A binder for this site has to cover a largely helical surface where aromatic and aliphatic side chains lie beside acidic ones. Burying the greasy groups pays, but stripping water from a charge is costly unless a partner takes its place. The target is ABC-three component system middle component 8 from Bacillales, possibly a single domain of it.

Target: MLIPHKYMNLEKSVLKMSGSIIEVFLNNKTIEFDYLFKIIERKYGIEIYELFIPSLSLLYCLGKINYIVEEDLLEWRNED

Starting nanobody: EVQLVESGGGLVQAGGSLRLSCVASGITFDNWVMAWYRQPPGNERDWVATIFNKHTLYADSVKGRFTVSRDNAKNTLYLQMNSLEPEDTATYYCWDLLRSIWGQGTLVTVSS

A model of the two together, with the target as the first chain:
């Protein structure tokens, strides 16, 4: 887990990046890991290297996405 | 009980190499997220490298010199550190993101 005072700015960044990832899923049921990475990298630049995996993991823990290991695919979960 | 235990730290001359290991017990590694962090003396923990399935990501300061890998059959995460510099001196921690657990750390000291 990240350290407290530095973490407050990183938490906002993770939440913002998670929102941008959700926007991609509005038009995609599934997406390849590398393709999603490239989309988000264009928006966030070098910050993606530390923040992308935590942002995906937040969405995974919230039950919003699945990861299909064999195909390296991310899939949006429909909870309705 | 779930534990992560780092090893392989020590004193090394600048330009040298070390291989760190992090062994997990009480869990089976999956292809989800493991990472290395480091804490230089008197400073905050900094991200070093992340492995997720087949993907590896590195902090700019270590790219090209460090390699993260894992062996799921041995429940072990590795960090191969080459071309070490005095600025790499730190306690190195492994981290399992989903379970939110840290190891106890292994000290690496790089002398000039």
């Amino acid at each position: 887990m990240l350290i407290p005072h530095k973490y407050m700015n990183l938490e906002k960044s993770v939440l913002k990046m998670s929102g941008s990832i959700i926007e991609v899923f509005l038009n995609n049921k599934t997406i390849e890991f590398d393709y999603l990475f490239k989309i988000i990298e264009r928006k966030y630049g070098i910050e993606i290297y530390e923040l992308f995996i935590p942002s995906l993991s937040l969405l995974y823990c919230l039950g919003k996405i699945n990861y299909i290991v064999e195909e390296d695919l991310l899939e949006w979960r429909n909870e309705d | 009980e779930v534990q992560l235990v780092e090893s392989g730290g020590g004193l090394v001359q600048a330009g040298g190499s070390l291989r760190l290991s992090c062994v997990a017990s009480g869990i089976t590694f999956d292809n989800w997220v493991m990472a290395w962090y480091r804490q230089p003396p008197g400073n905050e923990r900094d991200w070093v490298a992340t492995i997720f399935n087949k993907h590896t990501l590195y902090a700019d300061s270590v790219k090209g010199r460090f390699t993260v890998s894992r062996d799921n059959a041995k429940n072990t995460l590795y960090l191969q550190m080459n071309s070490l510099e005095p600025e790499d001196t730190a306690t190195y921690y492994c981290w399992d993101l989903l379970r939110s657990i840290w190891g106890q750390g292994t000290l690496v000291t790089v002398s000039s």

All structures and binding effects here come from computation, and none from laboratory measurement. Residues are numbered sequentially along each chain, without an antibody numbering scheme. Each variant mutates the running best, initially the starting nanobody, and is compared with it.

We begin with F52E/K54E/L57Q/Y58L in CDR2. Binder F52 and L57 cover a hydrophobic patch around target F33, F37 and I53, K54 forms a salt bridge with target D72, and Y58 grazes target Y49. In this model, the mutations leave the binder far worse at binding, with no reliable docked position. Polar groups on the patch and an acid facing D72 are plausible causes, though their effects cannot be separated.

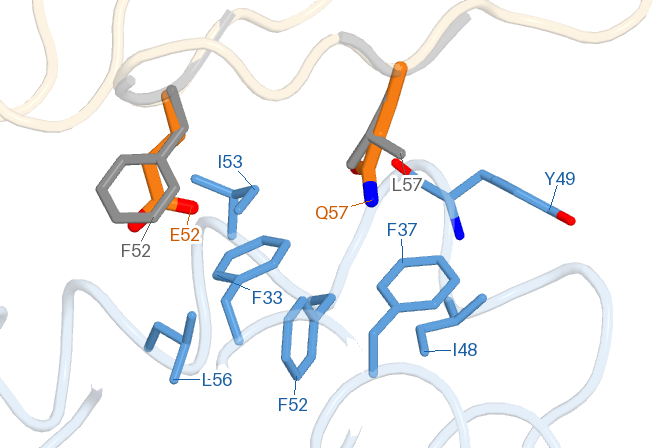
L57Q and F52E laid onto the earlier pose near target F33, F37 and I53, with old side chains gray, new ones orange and target residues blue. Here and below, any dashes link polar atoms that lie close in one sampled model; the discussion ignores those that don't recur across predictions.

N53Y replaces an asparagine that touches target Y67 and hydrogen-bonds to it. The mutation makes predicted binding stronger and is carried forward. The tyrosine gives up the hydrogen bond but lies against both Y67 and target V69, so the wider nonpolar contact probably outweighs the loss.

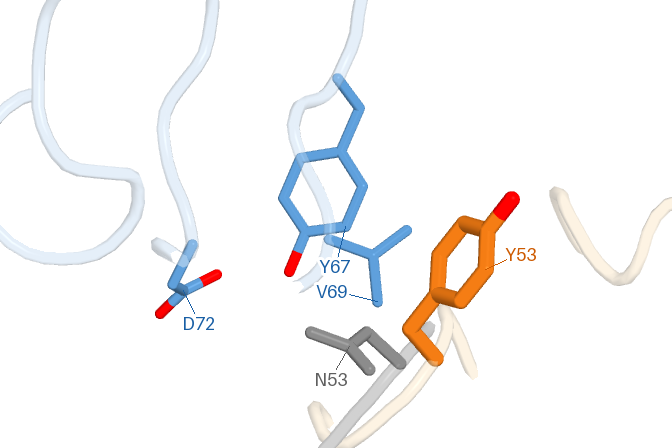
N53Y with target Y67, V69 and D72.

L97M changes a CDR3 leucine resting on target P54 and S57. The modelled grip neither tightens nor loosens appreciably, and leucine stays. Methionine touches target I53 and P54 instead, apparently an even trade between similar hydrophobic side chains.

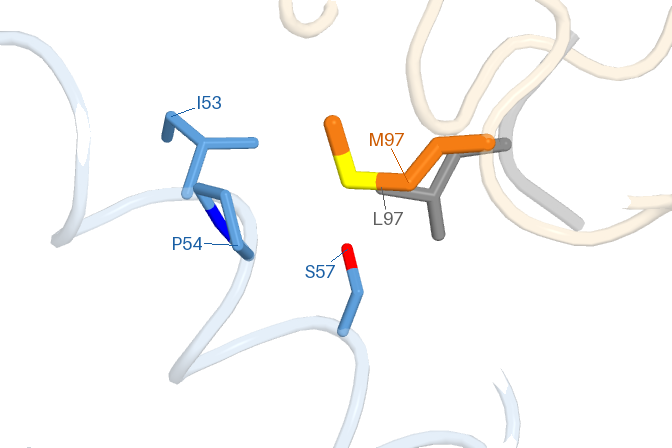
L97M with target I53, P54 and S57.

L57D alters the leucine covering target F37 and I53. Compared with the running best, it produces far looser predicted binding. No dependable complex emerges, probably because a carboxylate would lose its water here and find only hydrocarbon in return.

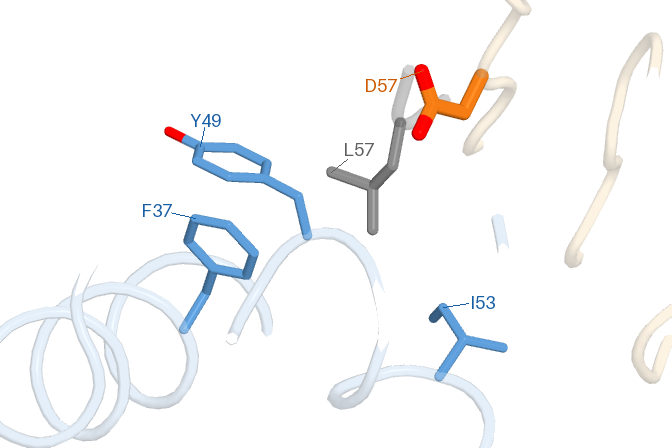
L57D with target F37, Y49 and I53.

Next comes W32F/L57F/L97I/R99N. Binder W32 hydrogen-bonds to target S57 and leans on Y60 and Y67, L57 and L97 sit as before, and R99 has no lasting contact. The combination appears to improve binding in the model and becomes the running best. The pose shifts: F57 adds target F33 to its contacts, binder Y37 hydrogen-bonds to target E50, and binder L98 reaches target S57. Meanwhile I97 only brushes the surface, and F32 and N99 hold no steady contact. Fuller coverage of the aromatic patch may explain the gain, but no single mutation can be credited.

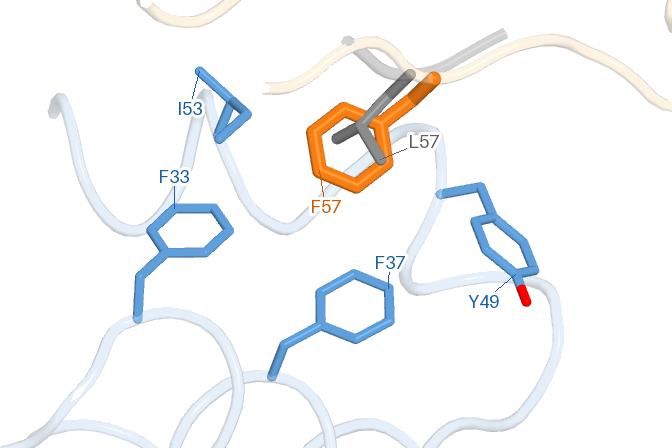
L57F with target F33, F37, Y49 and I53.

N31D changes a CDR1 residue with no persistent target contact. In this model, it leaves the binder about as good at binding as before, and is not kept. The aspartate also finds no partner, so its charge presumably stays in water.

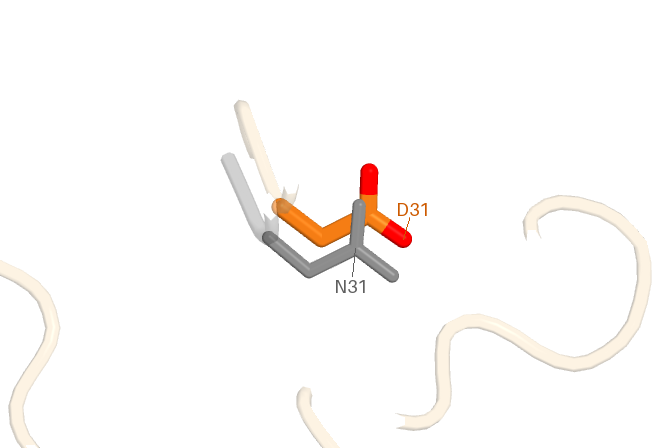
N31D, with no target residue near enough to be drawn.

V33G removes a side chain that skims target I53 and S57. It makes computed binding stronger and joins the running best. Glycine itself hardly meets I53, and binder L98 loses target S57, but neighboring F32 now settles against target L56, S57 and Y60. Less bulk or a more flexible backbone probably lets the loop seat that ring. A mutation can thus act through its neighbor.

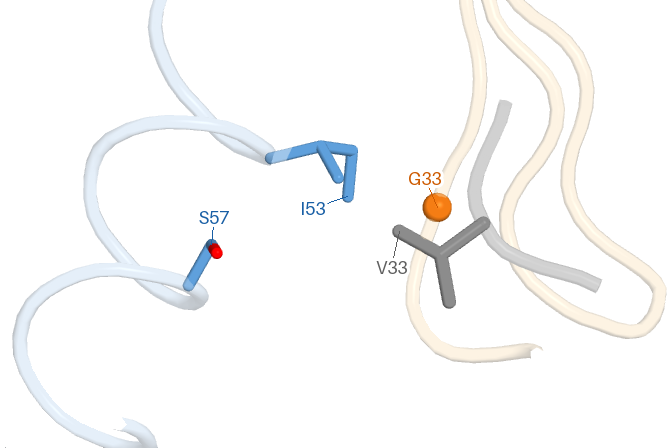
V33G with target I53 and S57.

F32V replaces the ring that now lies on target L56, S57 and Y60. The predicted grip loosens, and phenylalanine stays. Valine keeps S57 and Y60 but loses L56, suggesting that it is too short to fill the space.

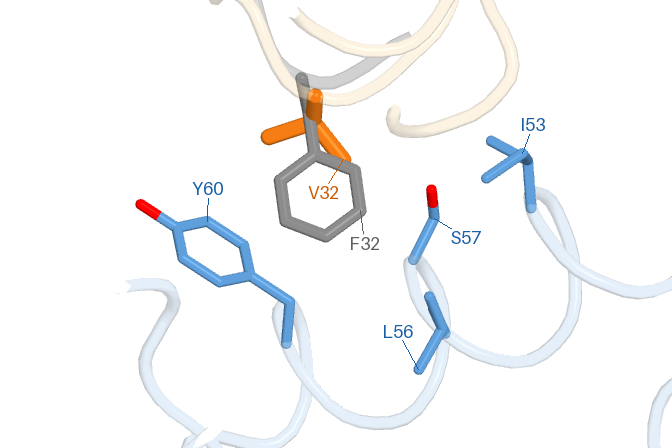
F32V with target I53, L56, S57 and Y60.

F32I puts a somewhat larger aliphatic group in place of the same ring. It produces looser modelled binding than the running best and is dropped. Isoleucine makes no lasting contact at all. Hydrophobicity alone seems insufficient, as both of these beta-branched residues fall short of the flat ring.

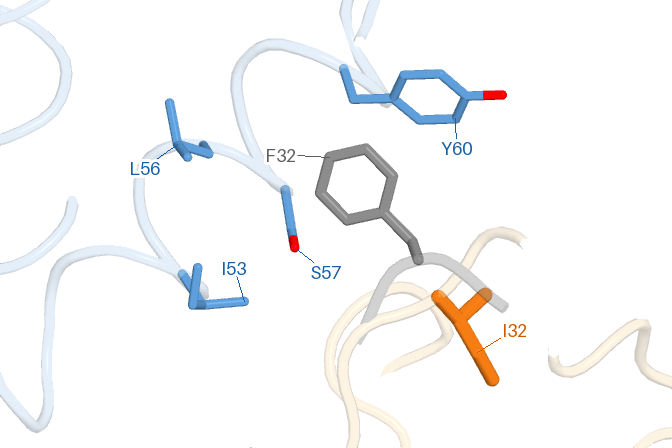
F32I with target I53, L56, S57 and Y60.

F32A/T50D/H55V/W95A changes that ring along with T50, which touches target I53, H55, which contacts target F33 and hydrogen-bonds to D72, and W95, which rests on target P54. The set appears to impair predicted binding severely, and the model cannot place the binder with confidence. Losing ring surfaces while putting a charge beside I53 probably does cumulative damage.

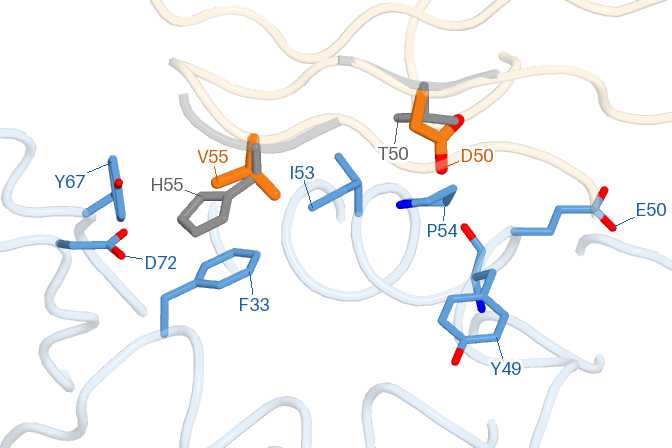
H55V and T50D laid onto the earlier pose near target F33, E50, I53 and D72.

In G33K/F52H/Y53F/L98Y, the original G33 lies just by target I53, F52 contacts target F33, I53 and Y67, Y53 covers target Y67 and V69, and L98 meets target Y60 and C61. In this model, the variant is far worse at binding and has no trustworthy pose. A long, charged lysine in the glycine's place is one suspect, although the other mutations may contribute.

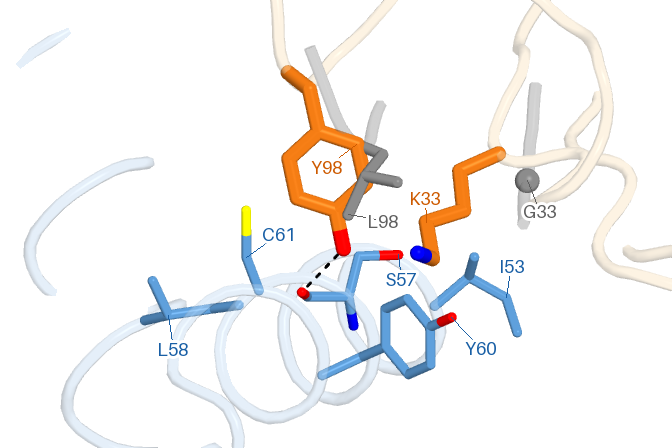
L98Y and G33K with target I53, S57, Y60 and C61.

H55S replaces the histidine that spans target F33 and D72. It makes predicted binding much weaker and is discarded. Serine only grazes F33, the hydrogen bond to D72 disappears, and binder K54 loses its salt bridge too. Histidine therefore seems to hold this part of CDR2 in place, offering a ring face to the phenylalanine and a polar edge to the acid.

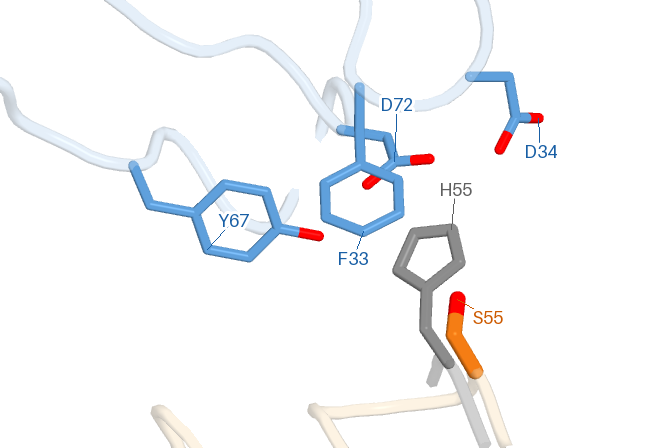
H55S with target F33, D34, Y67 and D72.

G33N adds a side chain where glycine has only a faint contact with target I53. The computed grip loosens, so glycine remains. Asparagine does touch I53, and binder L98 regains target S57, but binder W95 loses target P54 and I97 loses I53. The added bulk probably nudges CDR3 out of position.

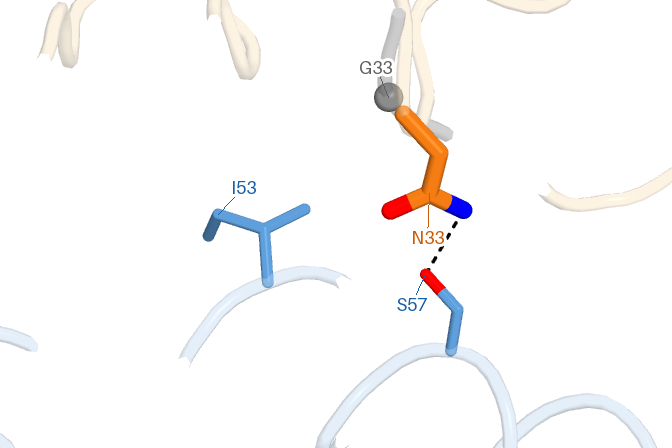
G33N with target I53 and S57.

F32W/T50N/Y53T/F57M changes the residues covering target L56 and Y60, I53, Y67 and V69, and the F33/F37 patch, respectively. Against the running best, it produces far looser predicted binding, with no credible docked arrangement. The loss of aromatic surface at binder positions 53 and 57 could be responsible, but there are no new contacts to check this against.

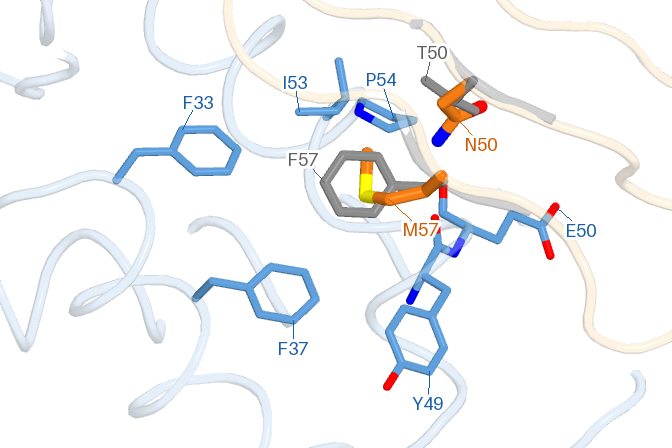
F57M and T50N laid onto the earlier pose near target F33, F37, E50 and I53.

F32W/G33A/F52H/L98E alters the CDR1 pair beside target S57 and I53, the ring on target F33, I53 and Y67, and the leucine on target Y60 and C61. It appears to impair modelled binding and is set aside. W32 gains target Y67 and a hydrogen bond to S57, while the other new residues keep their predecessors' partners. However, binder H55 sits less snugly against target D72, and I97 leaves target I53. The more polar H52 and E98 may also suit their surroundings poorly: keeping a contact does not guarantee keeping its value.

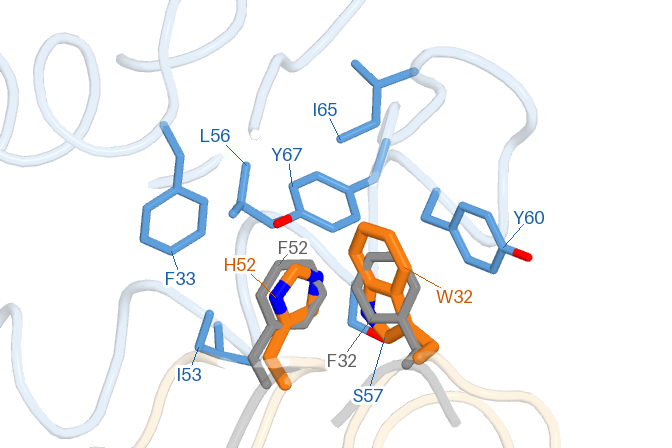
F32W and F52H with target F33, I53, L56, S57, Y60 and Y67.

K54N/H55E/I97M/L98N replaces the binder's partners for target D72, together with the CDR3 residues on target I53, P54, Y60 and C61. In this model, it leaves the binder far worse at binding. N54 loses the salt bridge, E55 comes close to the like charges of target D34 and D72, and N98 loses Y60. Although M97 adds target S57 and binder W95 reaches target L10, lost pairing and repulsion probably dominate.

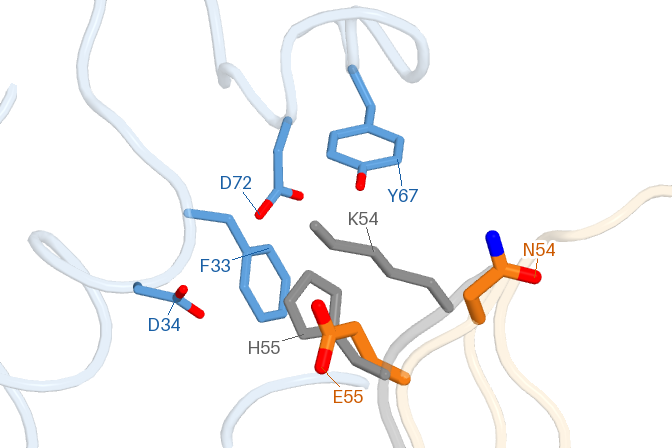
H55E and K54N with target F33, D34, Y67 and D72.

F32Y/K54R/I97V/L98G changes the ring on target L56, S57 and Y60, the lysine paired with target D72, and the same CDR3 pair. It makes predicted binding weaker and is not retained. The pose shifts, with Y32 keeping only Y60, V97 keeping only target P54, and G98 scarcely reaching target C61. R54 preserves the salt bridge, the G33 backbone hydrogen-bonds to target S57, and binder Y37 and W95 meet target L10. These gains apparently fail to repay the lost nonpolar coverage.

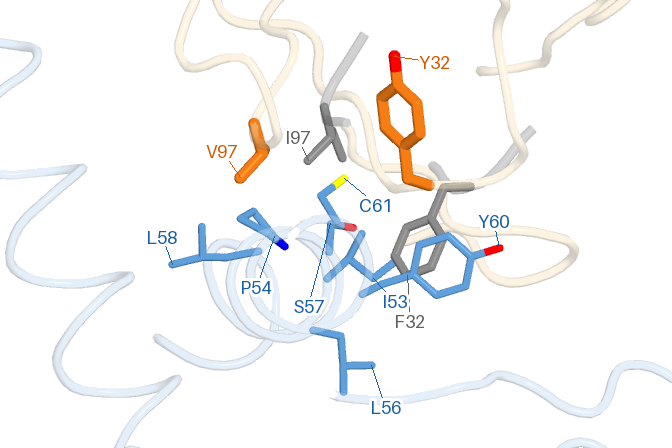
F32Y and I97V with target I53, P54, L56, S57 and Y60.

T50L enlarges a threonine that touches target I53. The modelled grip loosens, and threonine stays. Leucine still meets I53, but binder Y37 no longer lies closely against target E50, which suggests crowding.

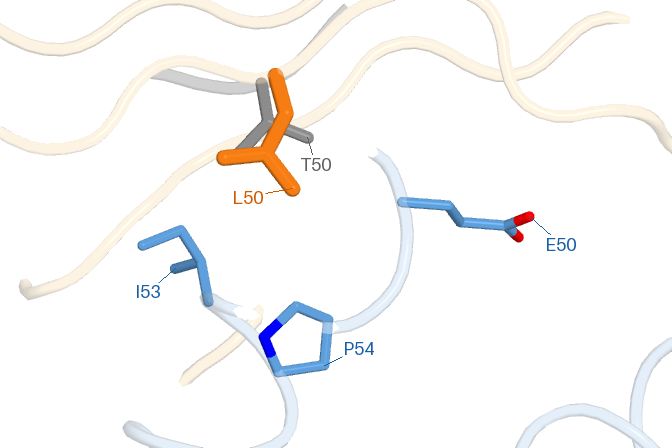
T50L with target E50, I53 and P54.

The best design overall carries W32F/V33G/N53Y/L57F/L97I/R99N. It is predicted to bind far better than the starting nanobody, with a confidently modelled interface.

Final nanobody: EVQLVESGGGLVQAGGSLRLSCVASGITFDNFGMAWYRQPPGNERDWVATIFYKHTFYADSVKGRFTVSRDNAKNTLYLQMNSLEPEDTATYYCWDILNSIWGQGTLVTVSS

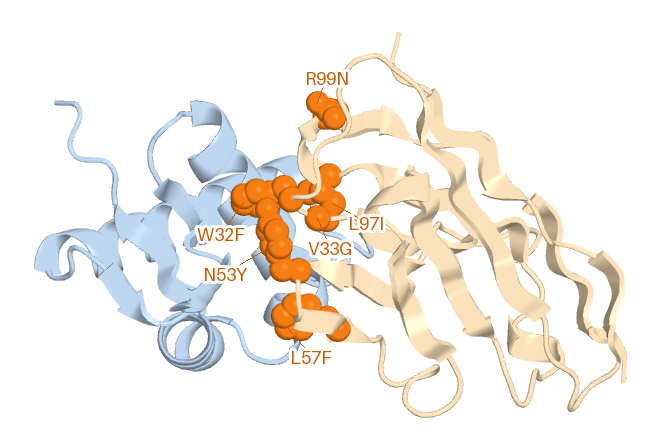
The final complex, with the target pale blue, the binder pale orange and side chains that differ from the start as orange spheres.

For this target, the predictions favor broad aromatic coverage beside a polar anchor. Binder F52 and F57 cover the patch around target F33 and I53, Y53 extends over target Y67 and V69, and F32 lies on target L56, S57 and Y60, apparently helped by glycine at 33. The anchor is histidine at binder position 55, with a positive charge at 54, both engaging target D72. Hydrophobic W95, I97 and L98 cover the stretch from target I53 to C61, while framework Y37 and W47 meet target E50. The support is most direct for positions 32, 33, 53, 55 and 57, where single mutations change the outcome.

The predictions argue against an acid at binder position 57, serine at 55, valine or isoleucine at 32, and extra bulk at 33 or 50. Acids facing target D72 also look unfavorable, though they appear only alongside other mutations.